The target was DprA-like DNA processing chain A: MSAEAWRILVTGSREWANEHKLALSLDYYRATAPNGIIIVHGAAKGADLMAERWARGIGVRYERHPADWGAYCGPQCESHRRVRRDGATYCPHQGGIRNQKMVDLGAHVCVAFPMRRSRGTWDCVDRARDAGIPVVLRGEPRPPEQRSRTQYLPSLWPSETEV

The starting design was a 71-residue minibinder: MSEELKTPNGFVVTLAGLRRFLRPVARRMRALERRARSGDPEEREQAKRELAEYAVDVIPFLENVVGLDLR

A model of the two together, with the target as the first chain:
């Protein structure tokens, strides 16, 4: 019904370097979304900023959601805060809170670029799946100990994710 | 031309959209092809491997765009 742009949620490794694989993935949605796209990302190094550079270079809109590491996550936050060398404190849960915020805003697809031990990437993928957002995996497979019993088989690249 | 093609999966493909998708693909493949013709044998072989890897990444998109099952 809506004539709005497709929201493409990008998550991935802070070490993601394969710019051509990332660009190929996003170029597909740019070319096939009926009213254009918006790149939604967490402003982390690697895949997030690479996607933003891609978007900026060709005039695609993007929406940043950096984690607010200094914020308090609730009444019990003091019990788990960590201290940096400069004495400032931060909440280690803020990455997950930021991921949930992005998912709650809604997306047409989540494109993920995991590699190695990408715990933050899989956190975002799990939240997207729980919200019914289709996920397309373009990186290393999840380590076996992190899979749920309800197995989410990665579809092959968009040709297998019925749209 | 503003002809639209709808795939069975609901994607919309216009000539403009197709050109927009294929332009960077062609640019990347041409760059790799040029390296595959270079004078350095190691660079040539590396470029051929990269081209094959890129082609594998591209195939599902082409299949989806044309509505083919090439399994």
């Amino acid at each position: 019904m809506s004539a709005e742009a497709w929201r493409i949620l990008v998550t991935g490794s802070r070490e993601w370097a394969n710019e051509h694989k990332l660009a190929l993935s996003l170029d597909y949605y740019r070319a096939t979304a009926p009213n254009g796209i918006i790149i939604v990302h967490g402003a982390a190094k690697g895949a997030d900023l690479m996607a933003e550079r891609w978007a900026r270079g060709i005039g695609v809109r993007y929406e940043r959601h950096p984690a607010d590491w200094g914020a308090y996550c609730g009444p019990q936050c003091e019990s788990h805060r960590r201290v940096r060398r400069d004495g400032a404190t931060y909440c280690p849960h803020q990455g997950g809170i930021r991921n949930q915020k992005m998912v709650d805003l809604g997306a047409h697809v989540c494109v993920a670029f995991p590699m190695r031990r990408s715990r933050g990437t899989w956190d975002c993928v799990d939240r997207a799946r729980d919200a019914g957002i289709p996920v397309v995996l373009r990186g290393e497979p999840r380590p076996p100990e992190q899979r749920s019993r309800t197995q989410y088989l990665p579809s092959l690249w968009p040709s297998e994710t019925e749209v | 031309m503003s002809e639209e093609l709808k795939t069975p999966n609901g994607f919309v493909v216009t000539l403009a959209g197709l050109r927009r998708f294929l332009r960077p693909v062609a640019r990347r493949m041409r760059a790799l092809e040029r390296r595959a013709r270079s004078g350095d044998p190691e660079e040539r072989e590396q470029a051929k491997r990269e081209l094959a890897e890129y082609a594998v990444d591209v195939i599902p998109f082409l299949e989806n765009v044309v509505g083919l099952d090439l399994r």

The site centered on a target helix carrying H20, K21, L24, S25, Y28 and A31, bordered by strands and loops. From the binder's first helix, F21 lay against target L24, Y28 and A31, and R28 hydrogen-bonded to target H20. From its second helix, D57 met target K21, V58 met target L24, F61 covered target L24, S25 and Y28, and N64 hydrogen-bonded to target Y28. All structures were predictions, and every binding outcome was inferred from them without any measurement. Each variant carried mutations in the binder and was compared with the baseline, the best design up to that point.

P24Y, in the first helix, was disfavored by the calculation. The proline had only grazed target D27, and with tyrosine there the binder could not be placed reliably. A large ring may have been hard to fit so near the target helix, though no contacts were available to confirm this.

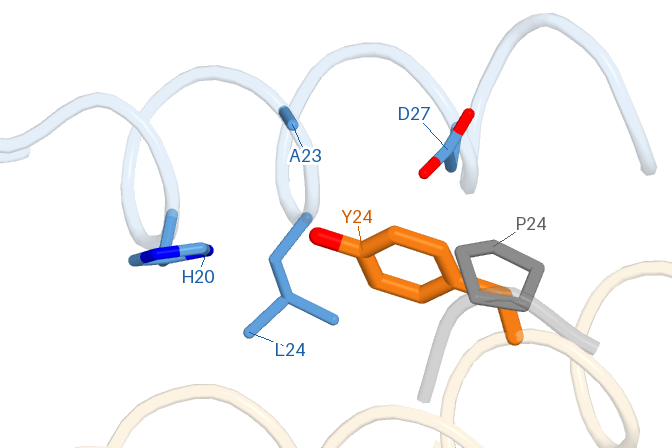
P24Y laid onto the earlier pose, with the old side chain in gray, the new one in orange, and target H20, A23, L24 and D27 in blue. Only one of the repeated predictions is pictured each time, with dashes for its possible hydrogen bonds; the discussion ignores those that don't recur across predictions.

D57I, in the second helix, gave a predicted loss. The aspartate had rested against target K21, whereas the variant had no dependable docked structure. Replacing a negative charge with hydrocarbon beside a lysine probably removed a useful attraction.

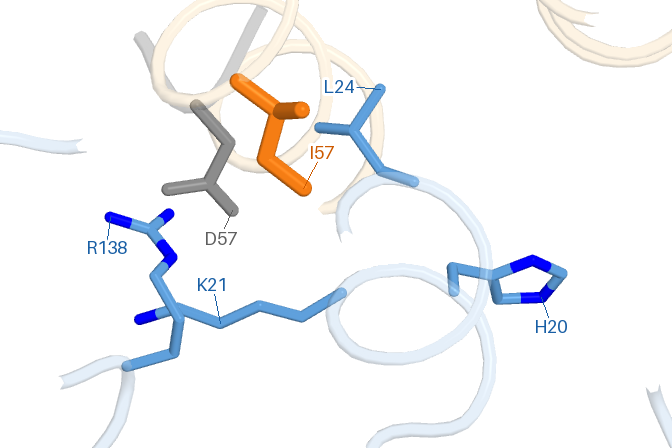
D57I superimposed on the earlier pose, with target H20, K21, L24 and R138.

F61K, one turn farther along, was also disfavored. The phenylalanine had spanned target L24, S25 and Y28, and the lysine variant's position was uncertain. A flexible, charged side chain was presumably a poor substitute for a flat ring on this largely nonpolar patch. The starting design remained the baseline.

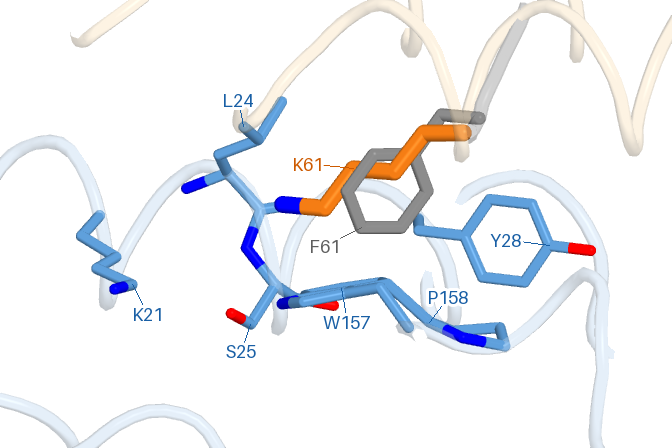
F61K overlaid on the earlier pose, with target residues including L24, S25 and Y28.

L32I, in the first helix, produced a large predicted gain and became the baseline. The leucine had made no consistent contact, but isoleucine leaned on target H20. The binder shifted on the target, bringing its R28 against target A23 and breaking the hydrogen bond from its N64 to target Y28. Isoleucine branches closer to the backbone than leucine, and that small change in shape may have let the whole binder seat better.

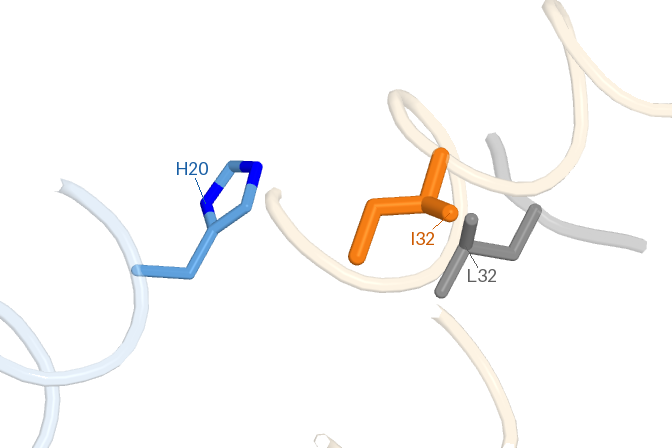
L32I beside target H20.

F61Y came out as a predicted loss. Tyrosine kept the ring's contacts with target L24, S25 and Y28, exchanged packing against target R138 for a hydrogen bond, and also bonded to target S25. Binder N64 regained its bond to target Y28. The added bonds did not explain the loss, although they may have failed to repay the cost of taking a hydroxyl out of water.

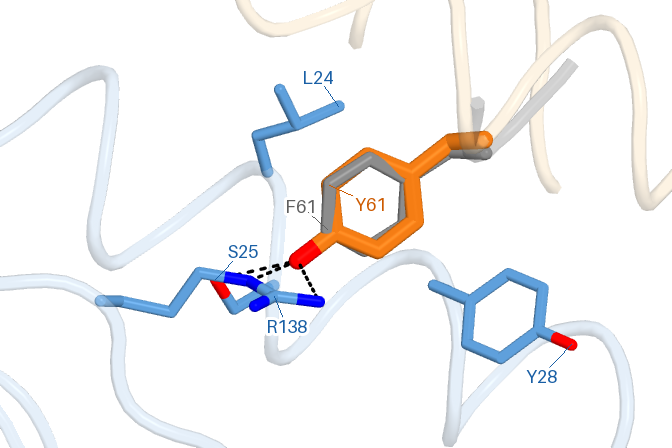
F61Y among target L24, S25, Y28 and R138.

D57I, now made in the design carrying L32I, was strongly disfavored. In this baseline the aspartate formed salt bridges with target K21 and R138 and touched target L24. Isoleucine could pair with neither positive charge, a likely reason that no convincing complex emerged.

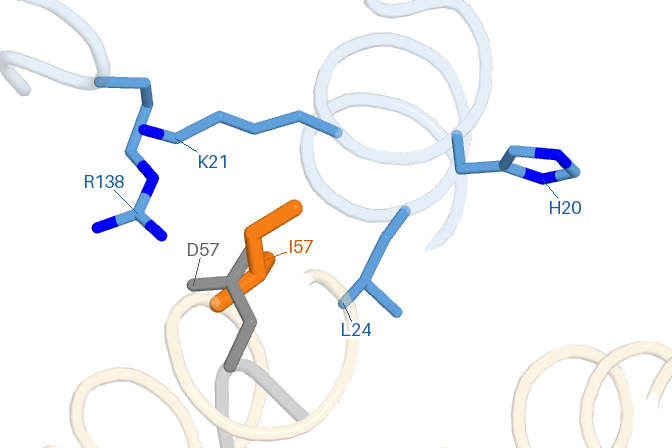
D57I with target H20, K21, L24 and R138.

V65Y, in the second helix, led to a predicted loss. Valine had touched target Y28, while tyrosine reached target A31 and T32 as well, and binder F21 picked up a contact with target A31. The contacts offered no clear cause, but covering more of the target helix was evidently not enough to improve the design.

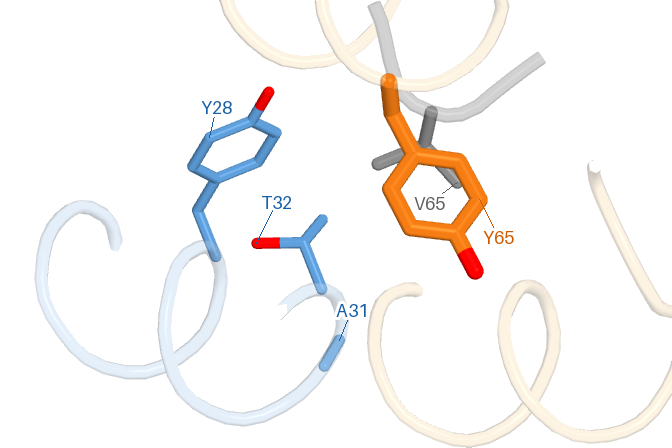
V65Y alongside target Y28, A31 and T32.

E3D and K6L, made together in a loop and the first strand, brought a large predicted loss. Neither original residue had a persistent target contact, yet the variant could not be docked with confidence. An effect on the binder's own fold or charge distribution was possible, and the two mutations could not be judged separately.

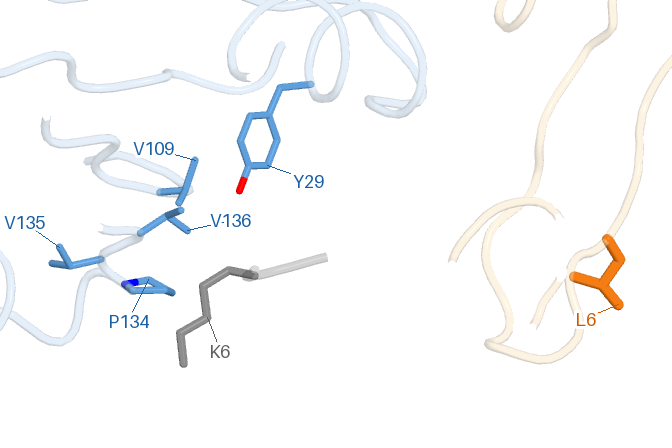
K6L laid onto the earlier pose, with target Y29, V109, P134, V135 and V136.

The pairing of M1Y with D57W was heavily disfavored by the calculation. Binder M1, in a loop, had no regular partner on the target, whereas D57 had held the salt bridges to target K21 and R138. The variant's placement was unresolved. Losing the acid seemed the likelier cause, given the D57I results, though M1Y could have contributed.

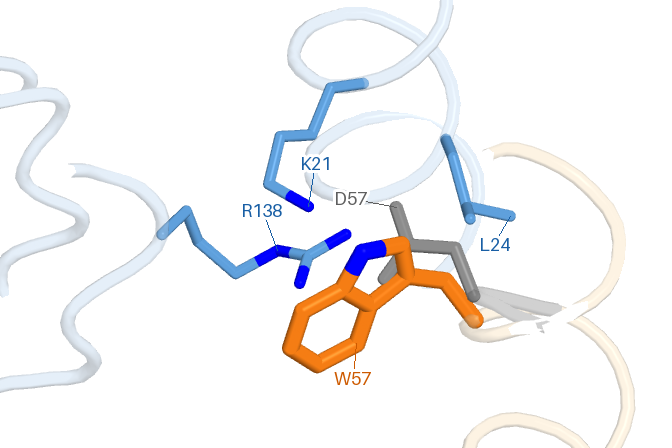
D57W superimposed on the earlier pose, with target K21, L24 and R138.

I59V, in the second helix, was strongly favored and joined L32I in the baseline. Neither isoleucine nor valine made lasting contact with the target, but binder E50 now settled against target H20. Removing a single methyl group may have adjusted the binder's internal packing and the way this helix was presented. Any such effect was indirect.

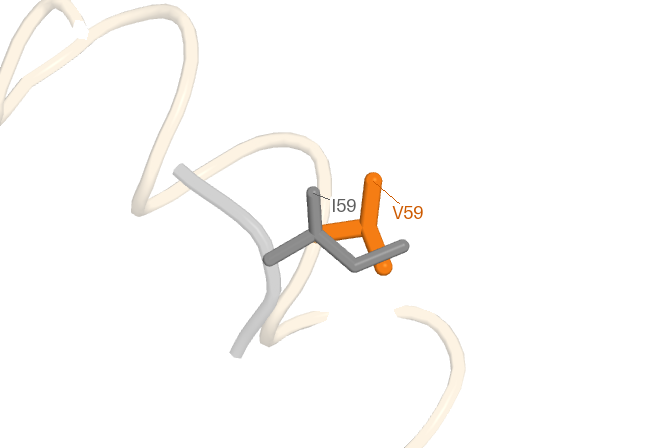
I59V, with no target residue near enough to be drawn.

With V13M, in the second strand, the result was a predicted loss. Valine had sat against target T32, and the longer methionine went to target Y28 instead. The exchange perhaps gave up a compact side chain well suited to a strand for a flexible one, reaching a tyrosine that the binder already contacted.

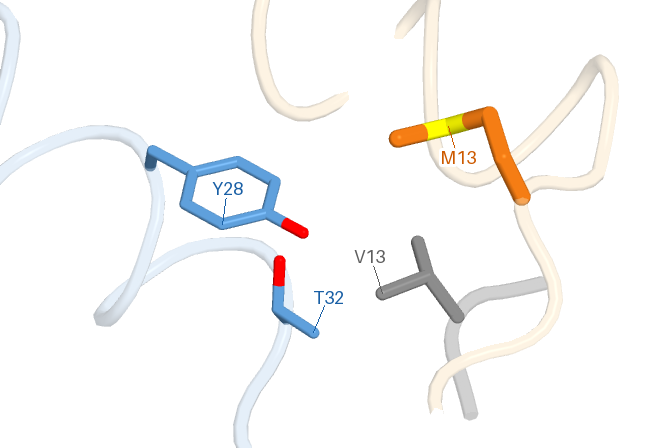
V13M near target Y28 and T32.

F61L caused a large predicted loss. Leucine retained target L24 and Y28 but no longer reached target S25 or R138, and the binder moved. Its N64 came against target Y28, while its V66 left that residue and its E50 lost both packing and a hydrogen bond with target H20. Nonpolar character alone appeared insufficient without the breadth of the ring.

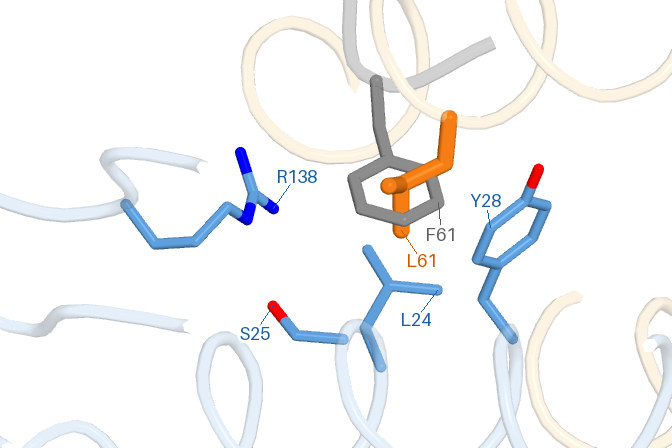
F61L with target L24, S25, Y28 and R138.

F61W was sharply disfavored as well. Where phenylalanine had fitted among target L24, S25, Y28 and R138, tryptophan yielded no trustworthy arrangement, possibly because its double ring was too bulky. Together with the lysine, tyrosine and leucine variants, this suggested a patch selective for both the size and the nonpolar surface of a phenyl ring.

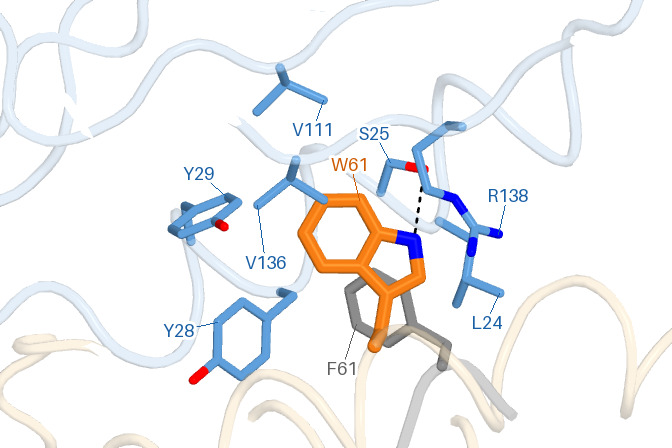
F61W amid target residues including L24, S25, Y28 and R138.

G17M, in the first helix, left the prediction essentially unchanged and was not kept. Glycine had only brushed target A31 and T32. Methionine made fuller contact with target T32, but binder V13 lost that same partner and binder V65 lost target Y28, so the changes may have canceled out.

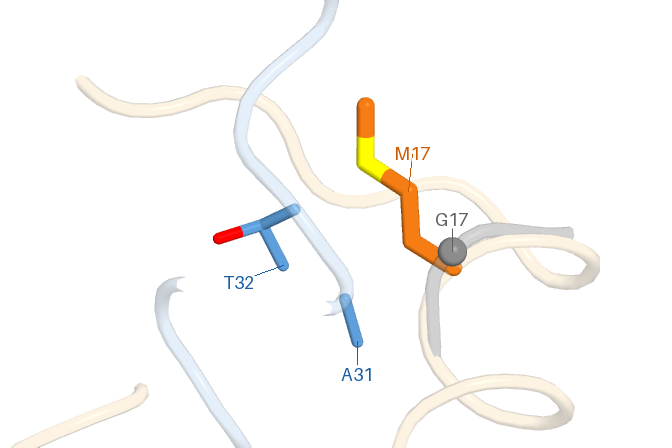
G17M next to target A31 and T32.

For R28M, in the same helix, a large loss was predicted. Arginine had lain along target H20 and A23 and hydrogen-bonded to the histidine, while the variant had no well-defined position on the target. Methionine kept much of the length but lacked the charged, hydrogen-donating tip, which implied that the tip mattered.

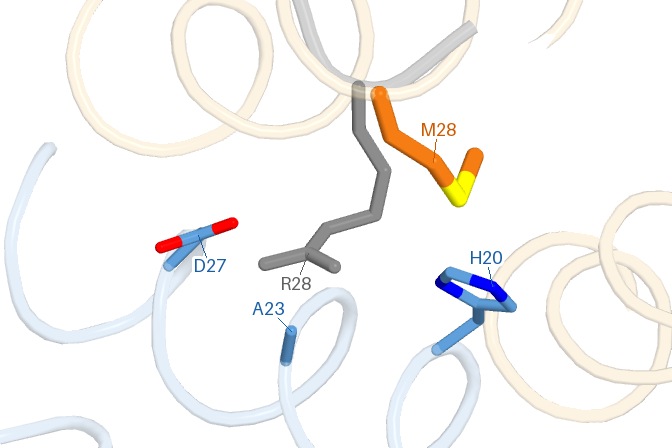
R28M overlaid on the earlier pose, with target H20, A23 and D27.

F11H and P60Y, introduced together, were favored by the calculation, and both were carried forward. In the second strand, phenylalanine had rested on target W6, H108 and P134, whereas histidine touched and hydrogen-bonded to target Y28. In the second helix, proline had no stable contact in this baseline, and tyrosine only skimmed target R138. Binder V13 and V65 lost their respective contacts with target T32 and Y28. The gain could have come from the new hydrogen bond, from relieving a helix of a proline, or from both, since neither mutation was tried alone.

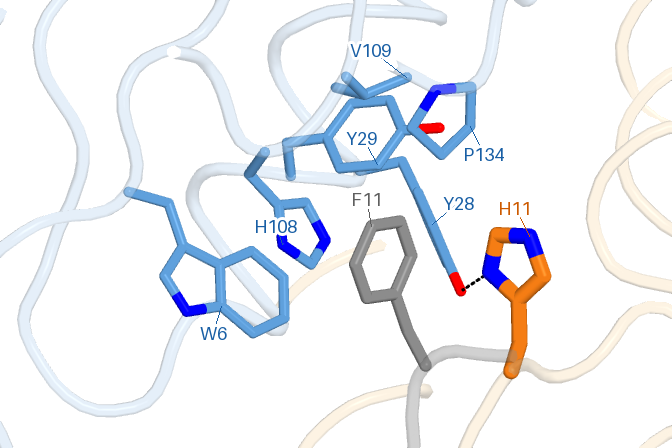
F11H with target W6, Y28, Y29, H108, V109 and P134.

N9Q, in a binder loop, gave a predicted gain and was retained. Asparagine had not engaged the target consistently, but glutamine, longer by one methylene, lay against target P134 and V136. Binder H11 gained contact with target W6 and a hydrogen bond to the backbone of target H108. Binder V13 returned to target T32, while binder R20 lost its packing against target A31. The extra reach plausibly helped settle the loop and neighboring strand onto the surface beside the target helix.

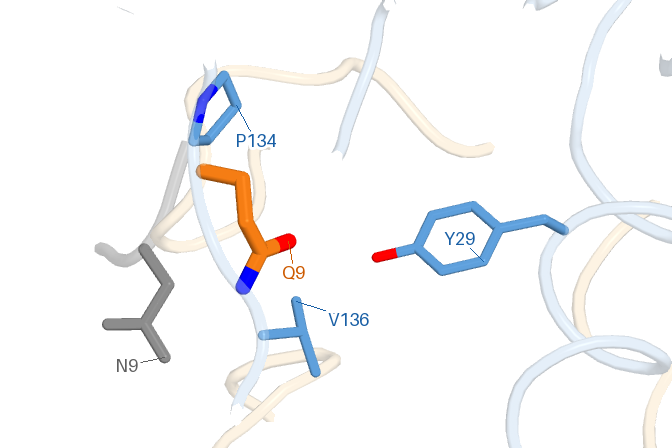
N9Q with the old binder laid onto the new pose, showing target Y29, P134 and V136.

The best design overall combined N9Q, F11H, L32I, I59V and P60Y. It was strongly favored over the start and had a confidently predicted interface.

Its sequence was: MSEELKTPQGHVVTLAGLRRFLRPVARRMRAIERRARSGDPEEREQAKRELAEYAVDVVYFLENVVGLDLR

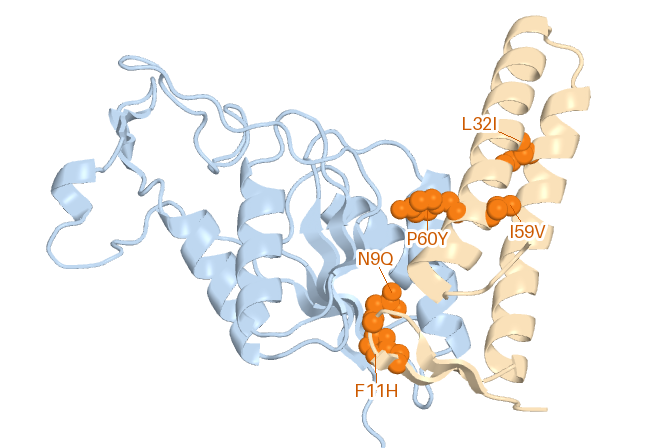
The whole final complex, with the target in pale blue, the binder in pale orange, and side chains that differ from the start as orange spheres.

Taken together, the predictions favored a nonpolar center over target L24 and Y28, supplied by binder F21, V58, F61 and V66. Phenylalanine at position 61 was preferred to every smaller, larger or more polar replacement tried. Around that center, they favored an acid at binder position 57 to pair with target K21 and R138, and arginine at position 28 to hydrogen-bond with target H20. That histidine was further enclosed by binder E50, Y54 and I32, with isoleucine much preferred to leucine.

Beside the target helix, the calculation favored glutamine at binder position 9 to reach target P134 and V136, and a compact valine at 13 against target T32. Binder H11, which ended up bonded to the backbone of target H108, was supported only in combination with binder Y60. Valine at 59 was favored without a direct contact, so conservative changes behind the interface also deserved attention. The predictions argued against nonpolar replacements for binder D57 or R28, against tyrosine at binder positions 24 or 65, and against assuming that extra contacts or hydrogen bonds would make a better design.